Researcher: The target is a DUF6508 domain-containing protein from Pseudomonas: MSSTISNNDLSIILTAAPDFKRLKVAGSLDKAWRQTLWLFLHVLYQQGFVLSFDWQAEFAGKEKDLADVGALRVMSLEGVRKVLTAHVRMDRLCEGHLNSIAESGYLEQLVERLNVLRS

The starting binder is a nanobody: EVQLVESGGGLVQPGGSLRLSCAASGRVSSIIEIGWFRQAPGQEREFVALILVLIDIPDYSDSAKGRFTISRDNAKNTVYLQMNSLKPEDTGVYFCAARTRERLIRYYWGQGTQVTVSS

Predicted structure:
């Protein structure tokens, strides 16, 4: 599985970004919002964005890094990939996890960082 | 609504193999993710493997990667987990789980099948 993400791959991912405006207007229980989140997840997998690594070991003792908006502003593409991958993996263990990080505003900040990183 | 029925669990020696089956019935055309979780006594349920149905891409936990293979027979609406090089730490109840486009966040769960790896 390729770990390299091109600018074209990033463009496809960003085009599939969840509808955060719909989230803010209609709320996290809205079916259309949830469908955009689910589509985003599939595009991440389809473009090979989700990394294979020991995410639990990587973030052991660093759990606050997974929600640190300030750290995002200087985070590399690889860093963002690792953090987003960790949240995707956590969603399988805790139903609704991705929805929760969207509600907090963190997911939107992750997506915005990806937009900045696209060159 | 979806029903999931597992089979193929049993007692096997370390280094052995088992093939689990999960037969899906009901509104199977609405399934968007299907796969396997496991739970050892006294432990949290953990992700093993799943297939993203619409894009036919499998995903594996770190512990499963390289040893387990998830596959699907669409004609029989059945998902398989081929488990090779089994270790005592693979012991647990293996659950089939599926998400549907109508429910999106929560899984439907099978009853589970016991896998015991012991000499």
């Amino acid at each position: 599985m390729s770990s390299t993400i091109s600018n074209n791959d990033l463009s496809i991912i960003l085009t599939a970004a969840p509808d955060f405006k719909r989230l803010k207007v209609a709320g996290s229980l809205d079916k259309a919002w949830r469908q955009t989140l689910w589509l985003f997840l599939h595009v991440l997998y389809q473009q090979g964005f989700v990394l294979s690594f020991d995410w639990q070991a990587e973030f052991a003792g660093k759990e606050k890094d997974l929600a640190d908006v300030g750290a995002l502003r200087v985070m590399s593409l690889e860093g963002v990939r690792k953090v987003l991958t960790a949240h995707v993996r956590m969603d399988r263990l805790c139903e609704g996890h991705l929805n929760s990080i969207a509600e907090s505003g963190y997911l939107e900040q992750l997506v915005e960082r990806l937009n900045v990183l696209r060159s | 609504e979806v029903q999931l029925v597992e089979s193929g669990g049993g007692l096997v020696q370390p280094g052995g193999s088992l093939r689990l089956s999960c037969a899906a019935s009901g509104r199977v055309s609405s399934i968007i993710e299907i796969g396997w979780f496991r739970q050892a006594p006294g432990q949290e349920r953990e992700f093993v493997a799943l297939i993203l149905v619409l894009i036919d891409i499998p995903d594996y936990s770190d512990s499963a990667k390289g040893r387990f293979t998830i596959s699907r027979d669409n004609a029989k609406n059945t998902v398989y987990l081929q488990m090779n090089s089994l270790k005592p730490e693979d012991t647990g109840v293996y659950f089939c789980a599926a998400r549907t486009r109508e429910r999106l966040i929560r899984y439907y769960w099978g009853q589970g099948t016991q896998v015991t790896v012991s000499s």

Where do they meet?

Modeller: At a mostly helical site. The nanobody covers the target's aromatic W38, H42 and Y45 and its charged R34, R89, D91, R92 and E95. All structures and outcomes here are computed, with nothing measured in an assay. Numbering runs sequentially along each chain, not by an antibody scheme.

Researcher: What comes of L to I at position 104 with R to V at position 106, in the binder's CDR3?

Modeller: That design is a poorer predicted binder than the start. L104 lies against target R34, Q35 and W38, and R106 against target E95. The variant has no reliable placement, so its contacts are unknown.

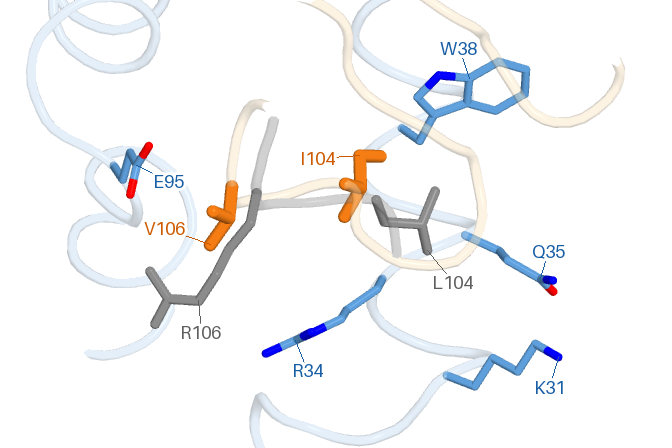
L to I at position 104 and R to V at position 106, with old side chains gray, new ones orange and target R34, Q35, W38 and E95 blue. Throughout, dashed lines are the polar contacts of just the one model drawn; the text counts only contacts that most of the models share.

Researcher: And L to Q at position 52, in CDR2, with Y to R at position 107, in CDR3?

Modeller: The pair is predicted to be deleterious. L52 covers target H42 and Y45, while Y107 rests on target E95 and makes a backbone hydrogen bond to it. Both replacements are more polar, which may weaken that packing, but their positions are uncertain.

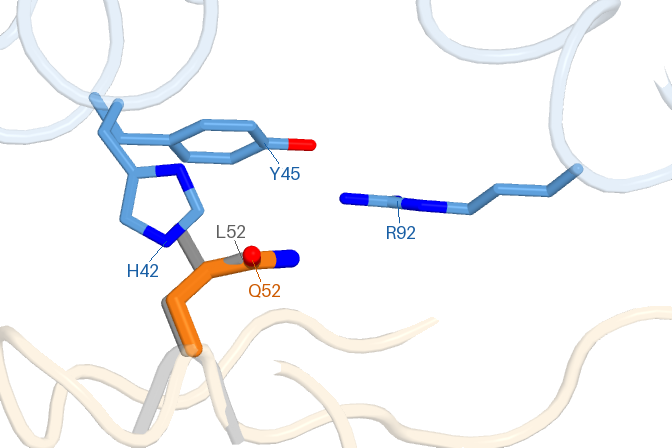
L to Q at position 52, overlaid on the earlier pose beside target H42, Y45 and R92.

Researcher: What about D to R at position 59, in CDR2, with Y to T at position 107?

Modeller: It is inferior by the score. D59 forms salt bridges with target R89 and R92 and a hydrogen bond with target Y45. No dependable complex emerges, but arginine would probably repel those arginines. Losing the ring at 107 may also matter.

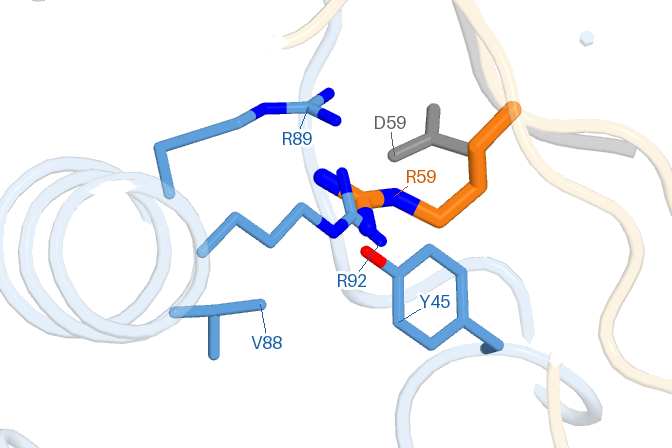
D to R at position 59, overlaid on the earlier pose beside target Y45, R89 and R92.

Researcher: Within CDR3, R to G at position 99 with Y to R at position 107?

Modeller: This gives a poorer predicted binder, with no settled orientation. Glycine cannot keep R99's salt bridge to target D91, though that loss cannot be separated from the change beside target E95.

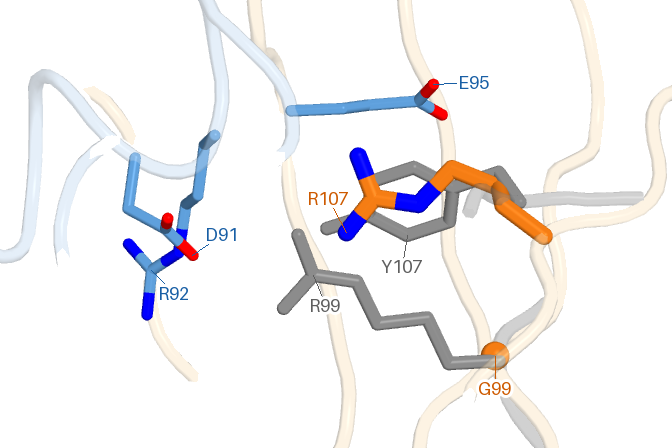
R to G at position 99 and Y to R at position 107, overlaid on the earlier pose beside target D91, R92 and E95.

Researcher: I to V at position 57, in CDR2, with L to I at position 104?

Modeller: Together they are predicted to be deleterious. I57 only grazes target Y45 and Q46, whereas L104 is well packed. That casts suspicion on 104, but the design docks ambiguously and isolates neither substitution.

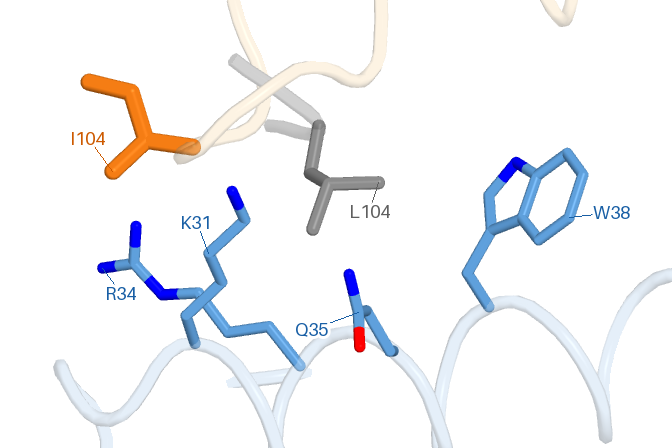
L to I at position 104, overlaid on the earlier pose beside target R34, Q35 and W38.

Researcher: How does L to F at position 52 fare?

Modeller: By the score it is inferior. Leucine sits on target H42 and Y45, plausible partners for a ring, yet the phenylalanine design finds no convincing fit. The contacts don't explain why.

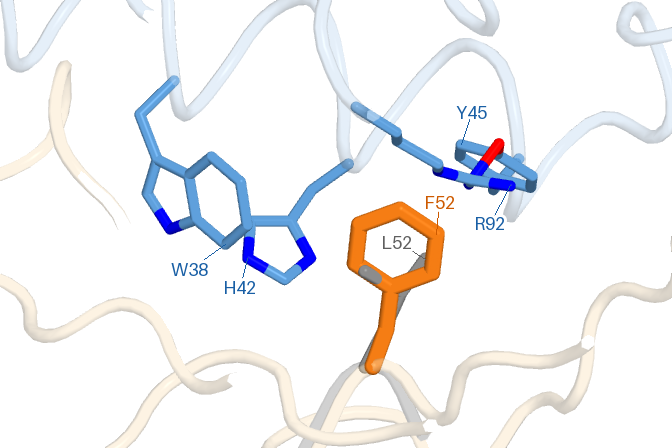
L to F at position 52, with target W38, H42, Y45 and R92.

Researcher: And I to T at position 105, in CDR3?

Modeller: That is a poorer predicted binder than the incumbent. I105 leans on target R34 and N99. Threonine offers less nonpolar surface, and without a trustworthy pose it is unclear whether its hydroxyl finds a partner here.

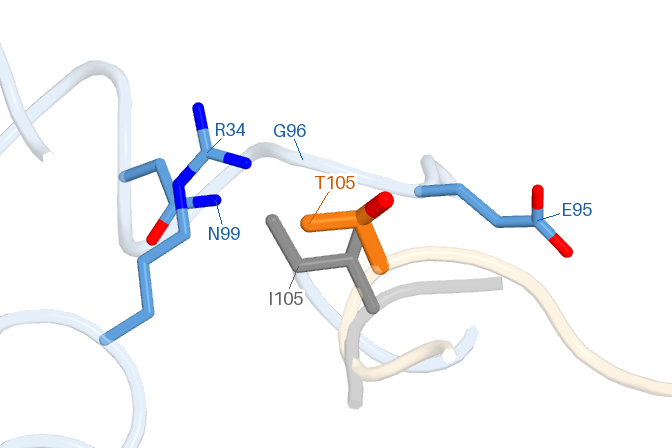
I to T at position 105, with target R34, G96 and N99.

Researcher: I to H at position 32, in CDR1, with Y to H at position 107?

Modeller: The combination is predicted to be deleterious. I32 touches target W38, and Y107 lies along target E95. The polar histidines may cover these surfaces less well, although their placement is unresolved.

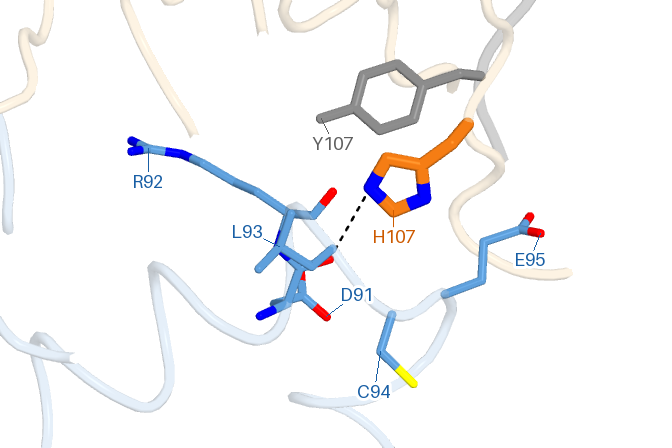
Y to H at position 107, with target D91, R92 and E95.

Researcher: What does L to V at position 104 do?

Modeller: It makes a poorer predicted binder. The new arrangement is uncertain, but valine is shorter and branches nearer the backbone, so it may not span target R34, Q35 and W38 as leucine does.

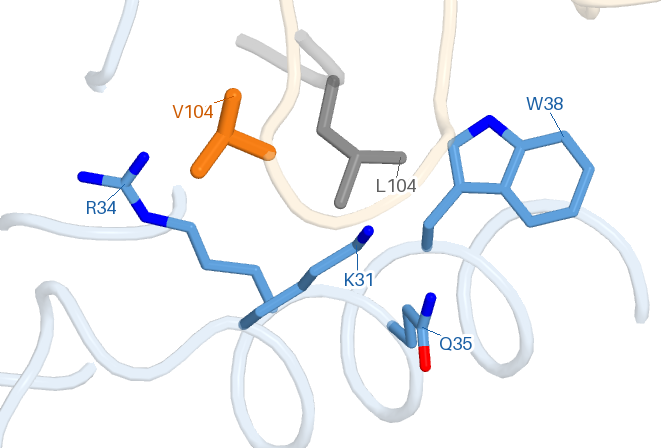
L to V at position 104, overlaid on the earlier pose beside target R34, Q35 and W38.

Researcher: And L to Q at position 104?

Modeller: Also inferior by the score, with no clear docking. Glutamine has the reach, but would bring a polar amide to target W38. Taken with valine, this suggests that both leucine's shape and its hydrophobicity count.

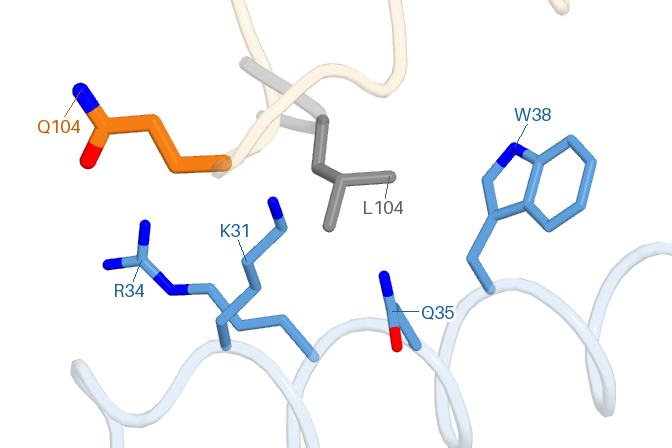
L to Q at position 104, overlaid on the earlier pose beside target R34, Q35 and W38.

Researcher: In CDR2, L to E at position 50 with D to W at position 59?

Modeller: These are predicted to be deleterious, so the start remains the incumbent. L50 presses against target R92, and D59 pairs with target R89 and R92. An acid at 50 apparently cannot compensate for the one removed, though the geometry is unreliable.

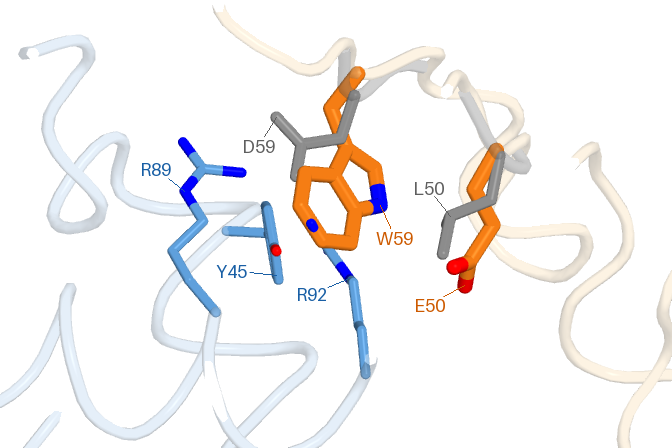
L to E at position 50 and D to W at position 59, overlaid on the earlier pose beside target Y45, R89 and R92.

Researcher: L to W at position 50 with L to F at position 52?

Modeller: This is a better predicted binder and becomes the incumbent. W50 keeps leucine's contact with target R92, and F52 reaches target L41 as well as H42 and Y45. Binder E33 gains a hydrogen bond to target W38. Y107 now touches target R92 and bonds to its backbone, while D59 stops packing against that arginine.

Tryptophan's broad ring suits an arginine's flat, charged end. Since F52 alone is inferior, W50 may either help accommodate it or outweigh its cost.

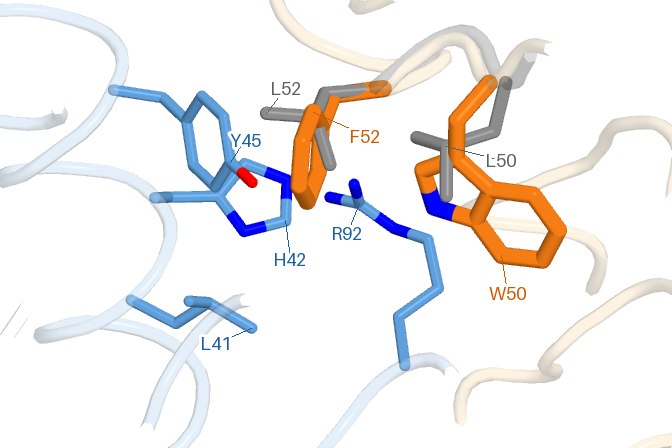
L to W at position 50 and L to F at position 52, with target L41, H42, Y45 and R92.

Researcher: I to K at position 57 with Y to R at position 107?

Modeller: That design is far inferior by the score. In the incumbent, I57 meets target Q46, and Y107 engages target R92 and E95. Added positive charge near the target's arginines may be unwelcome, but there is no credible pose to confirm it.

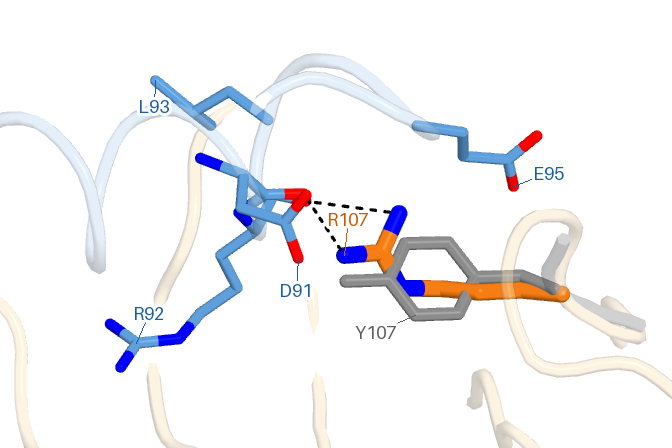
Y to R at position 107, with target D91, R92 and E95.

Researcher: I to W at position 32 with R to S at position 101, in CDR3?

Modeller: The pair is predicted to be beneficial, and both carry forward. W32 meets target W38 as isoleucine does, but with a larger, aromatic surface. R101 has no steady partner, and S101 just brushes target K31. Binder E33 gains packing against target H42, while R106 loses a salt bridge to target E95. Either fuller packing or less positive charge near target K31 could be responsible.

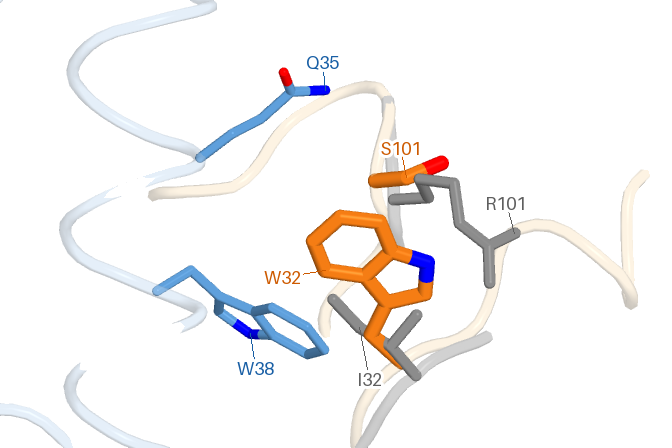
I to W at position 32 and R to S at position 101, with target Q35 and W38.

Researcher: D to G at position 59 with L to N at position 104?

Modeller: The result is a much poorer predicted binder that cannot be placed with confidence. Glycine removes the charge pairing with target R89 and R92, and asparagine puts a short polar group where leucine covers target R34, Q35 and W38. Either could be costly.

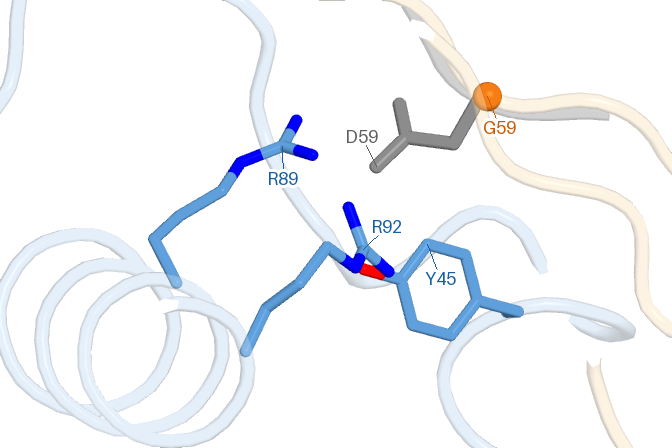
D to G at position 59, overlaid on the earlier pose beside target Y45, R89 and R92.

Researcher: I to V at position 105 with Y to W at position 107?

Modeller: They are predicted to be strongly deleterious. I105 fits against target R34, G96 and N99, and Y107 bonds to the backbone of target R92. The new contacts are unknown, but valine has less reach, and the bulkier tryptophan lacks tyrosine's hydroxyl.

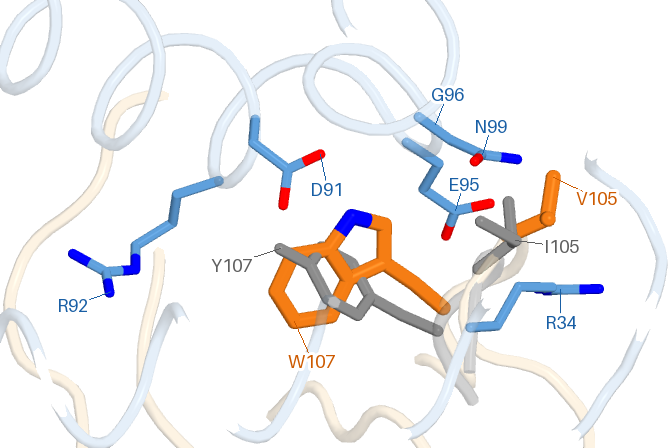
I to V at position 105 and Y to W at position 107, with target R34, R92, E95 and N99.

Researcher: What about I to T at position 105 on this incumbent?

Modeller: It is far superior by the score and is kept. T105 still lies against target R34 and N99, adds a hydrogen bond to R34, reaches target W38 and bonds backbone to backbone with target G96. Elsewhere, W32 gains contact with target Q35, E33 a hydrogen bond to target H42, and R99 one to the backbone of target D91. Hydrogen bonds from D59 to target Y45 and from K65 to target S52 disappear.

The same substitution is inferior in the starting design, so the intervening changes probably position the loop where the hydroxyl is useful.

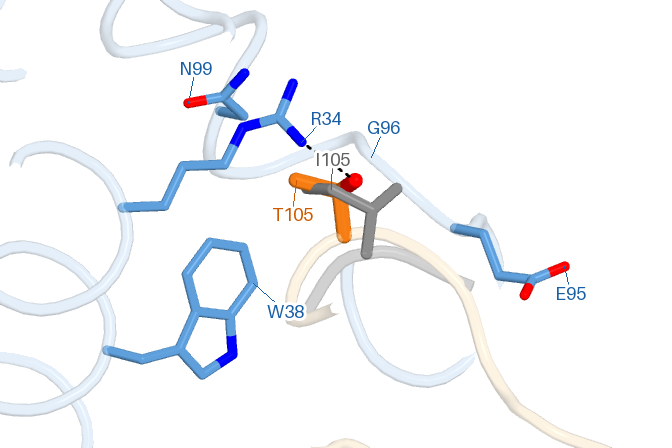
I to T at position 105, with target R34, W38, G96 and N99.

Researcher: And T to S at position 105?

Modeller: That makes a much poorer predicted binder, with no dependable pose. Serine keeps the hydroxyl but drops the methyl group, which may help threonine pack against the target and orient its bond to target R34.

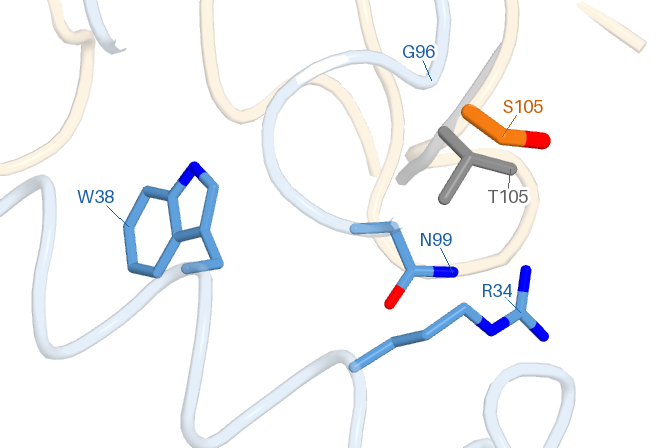
T to S at position 105, with target R34, W38, G96 and N99.

Researcher: How does Y to R at position 107 fare alone?

Modeller: It is predicted to be strongly deleterious. R107 keeps tyrosine's contacts with target E95, adds a salt bridge there and lies against target R92, but its hydrogen bond moves from the backbone of target R92 to that of D91. Binder E33 switches its hydrogen bond from target H42 to W38. Binder F52 and L54 gain packing with target L41 and W38 respectively, while W32 loses target L39 and R99 loses target W38. The rearrangement seems to cost more than the salt bridge returns, though the contacts alone don't settle it.

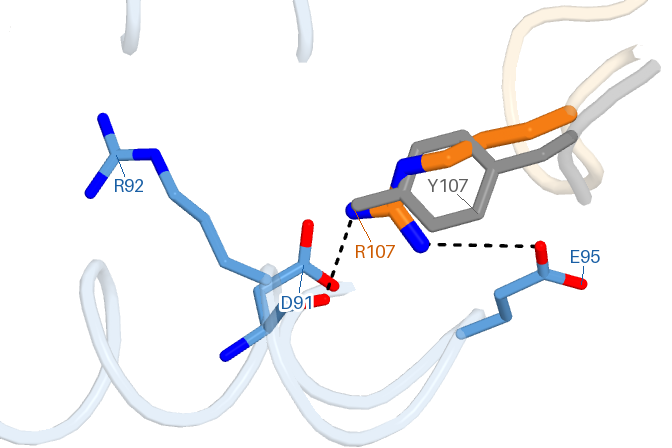
Y to R at position 107, with target D91, R92 and E95.

Researcher: Which design is best overall?

Modeller: The one carrying W32, W50, F52, S101 and T105, a far better predicted binder than the start, with a confidently modelled interface: EVQLVESGGGLVQPGGSLRLSCAASGRVSSIWEIGWFRQAPGQEREFVAWIFVLIDIPDYSDSAKGRFTISRDNAKNTVYLQMNSLKPEDTGVYFCAARTSERLTRYYWGQGTQVTVSS

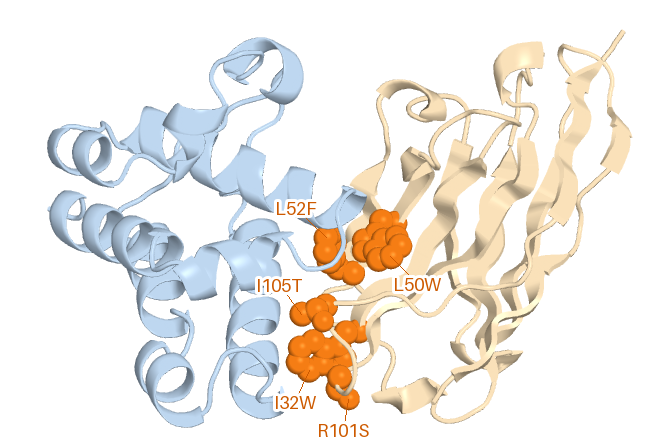
The whole final complex, with the target pale blue, the binder pale orange and side chains that differ from the start as orange spheres.

Researcher: So what does this target want from a binder?

Modeller: The predictions favor aromatic cover, with W32 on target Q35, W38, L39 and H42, F52 on target H42 and Y45, and W50 joining framework F37 and F47 around target R92. The support for those new rings comes from paired substitutions. They also favor keeping matched polar partners: D59 with target R89 and R92, R99 with target D91, and E33 with target H42.

In CDR3 they favor precise shapes: leucine at 104, tyrosine at 107 and, once the other substitutions are present, threonine at 105. They argue against removing the charges at 59 or 99, though only from paired changes, and against shorter or polar side chains at 104, serine at 105, arginine at 107, and F52 without W50.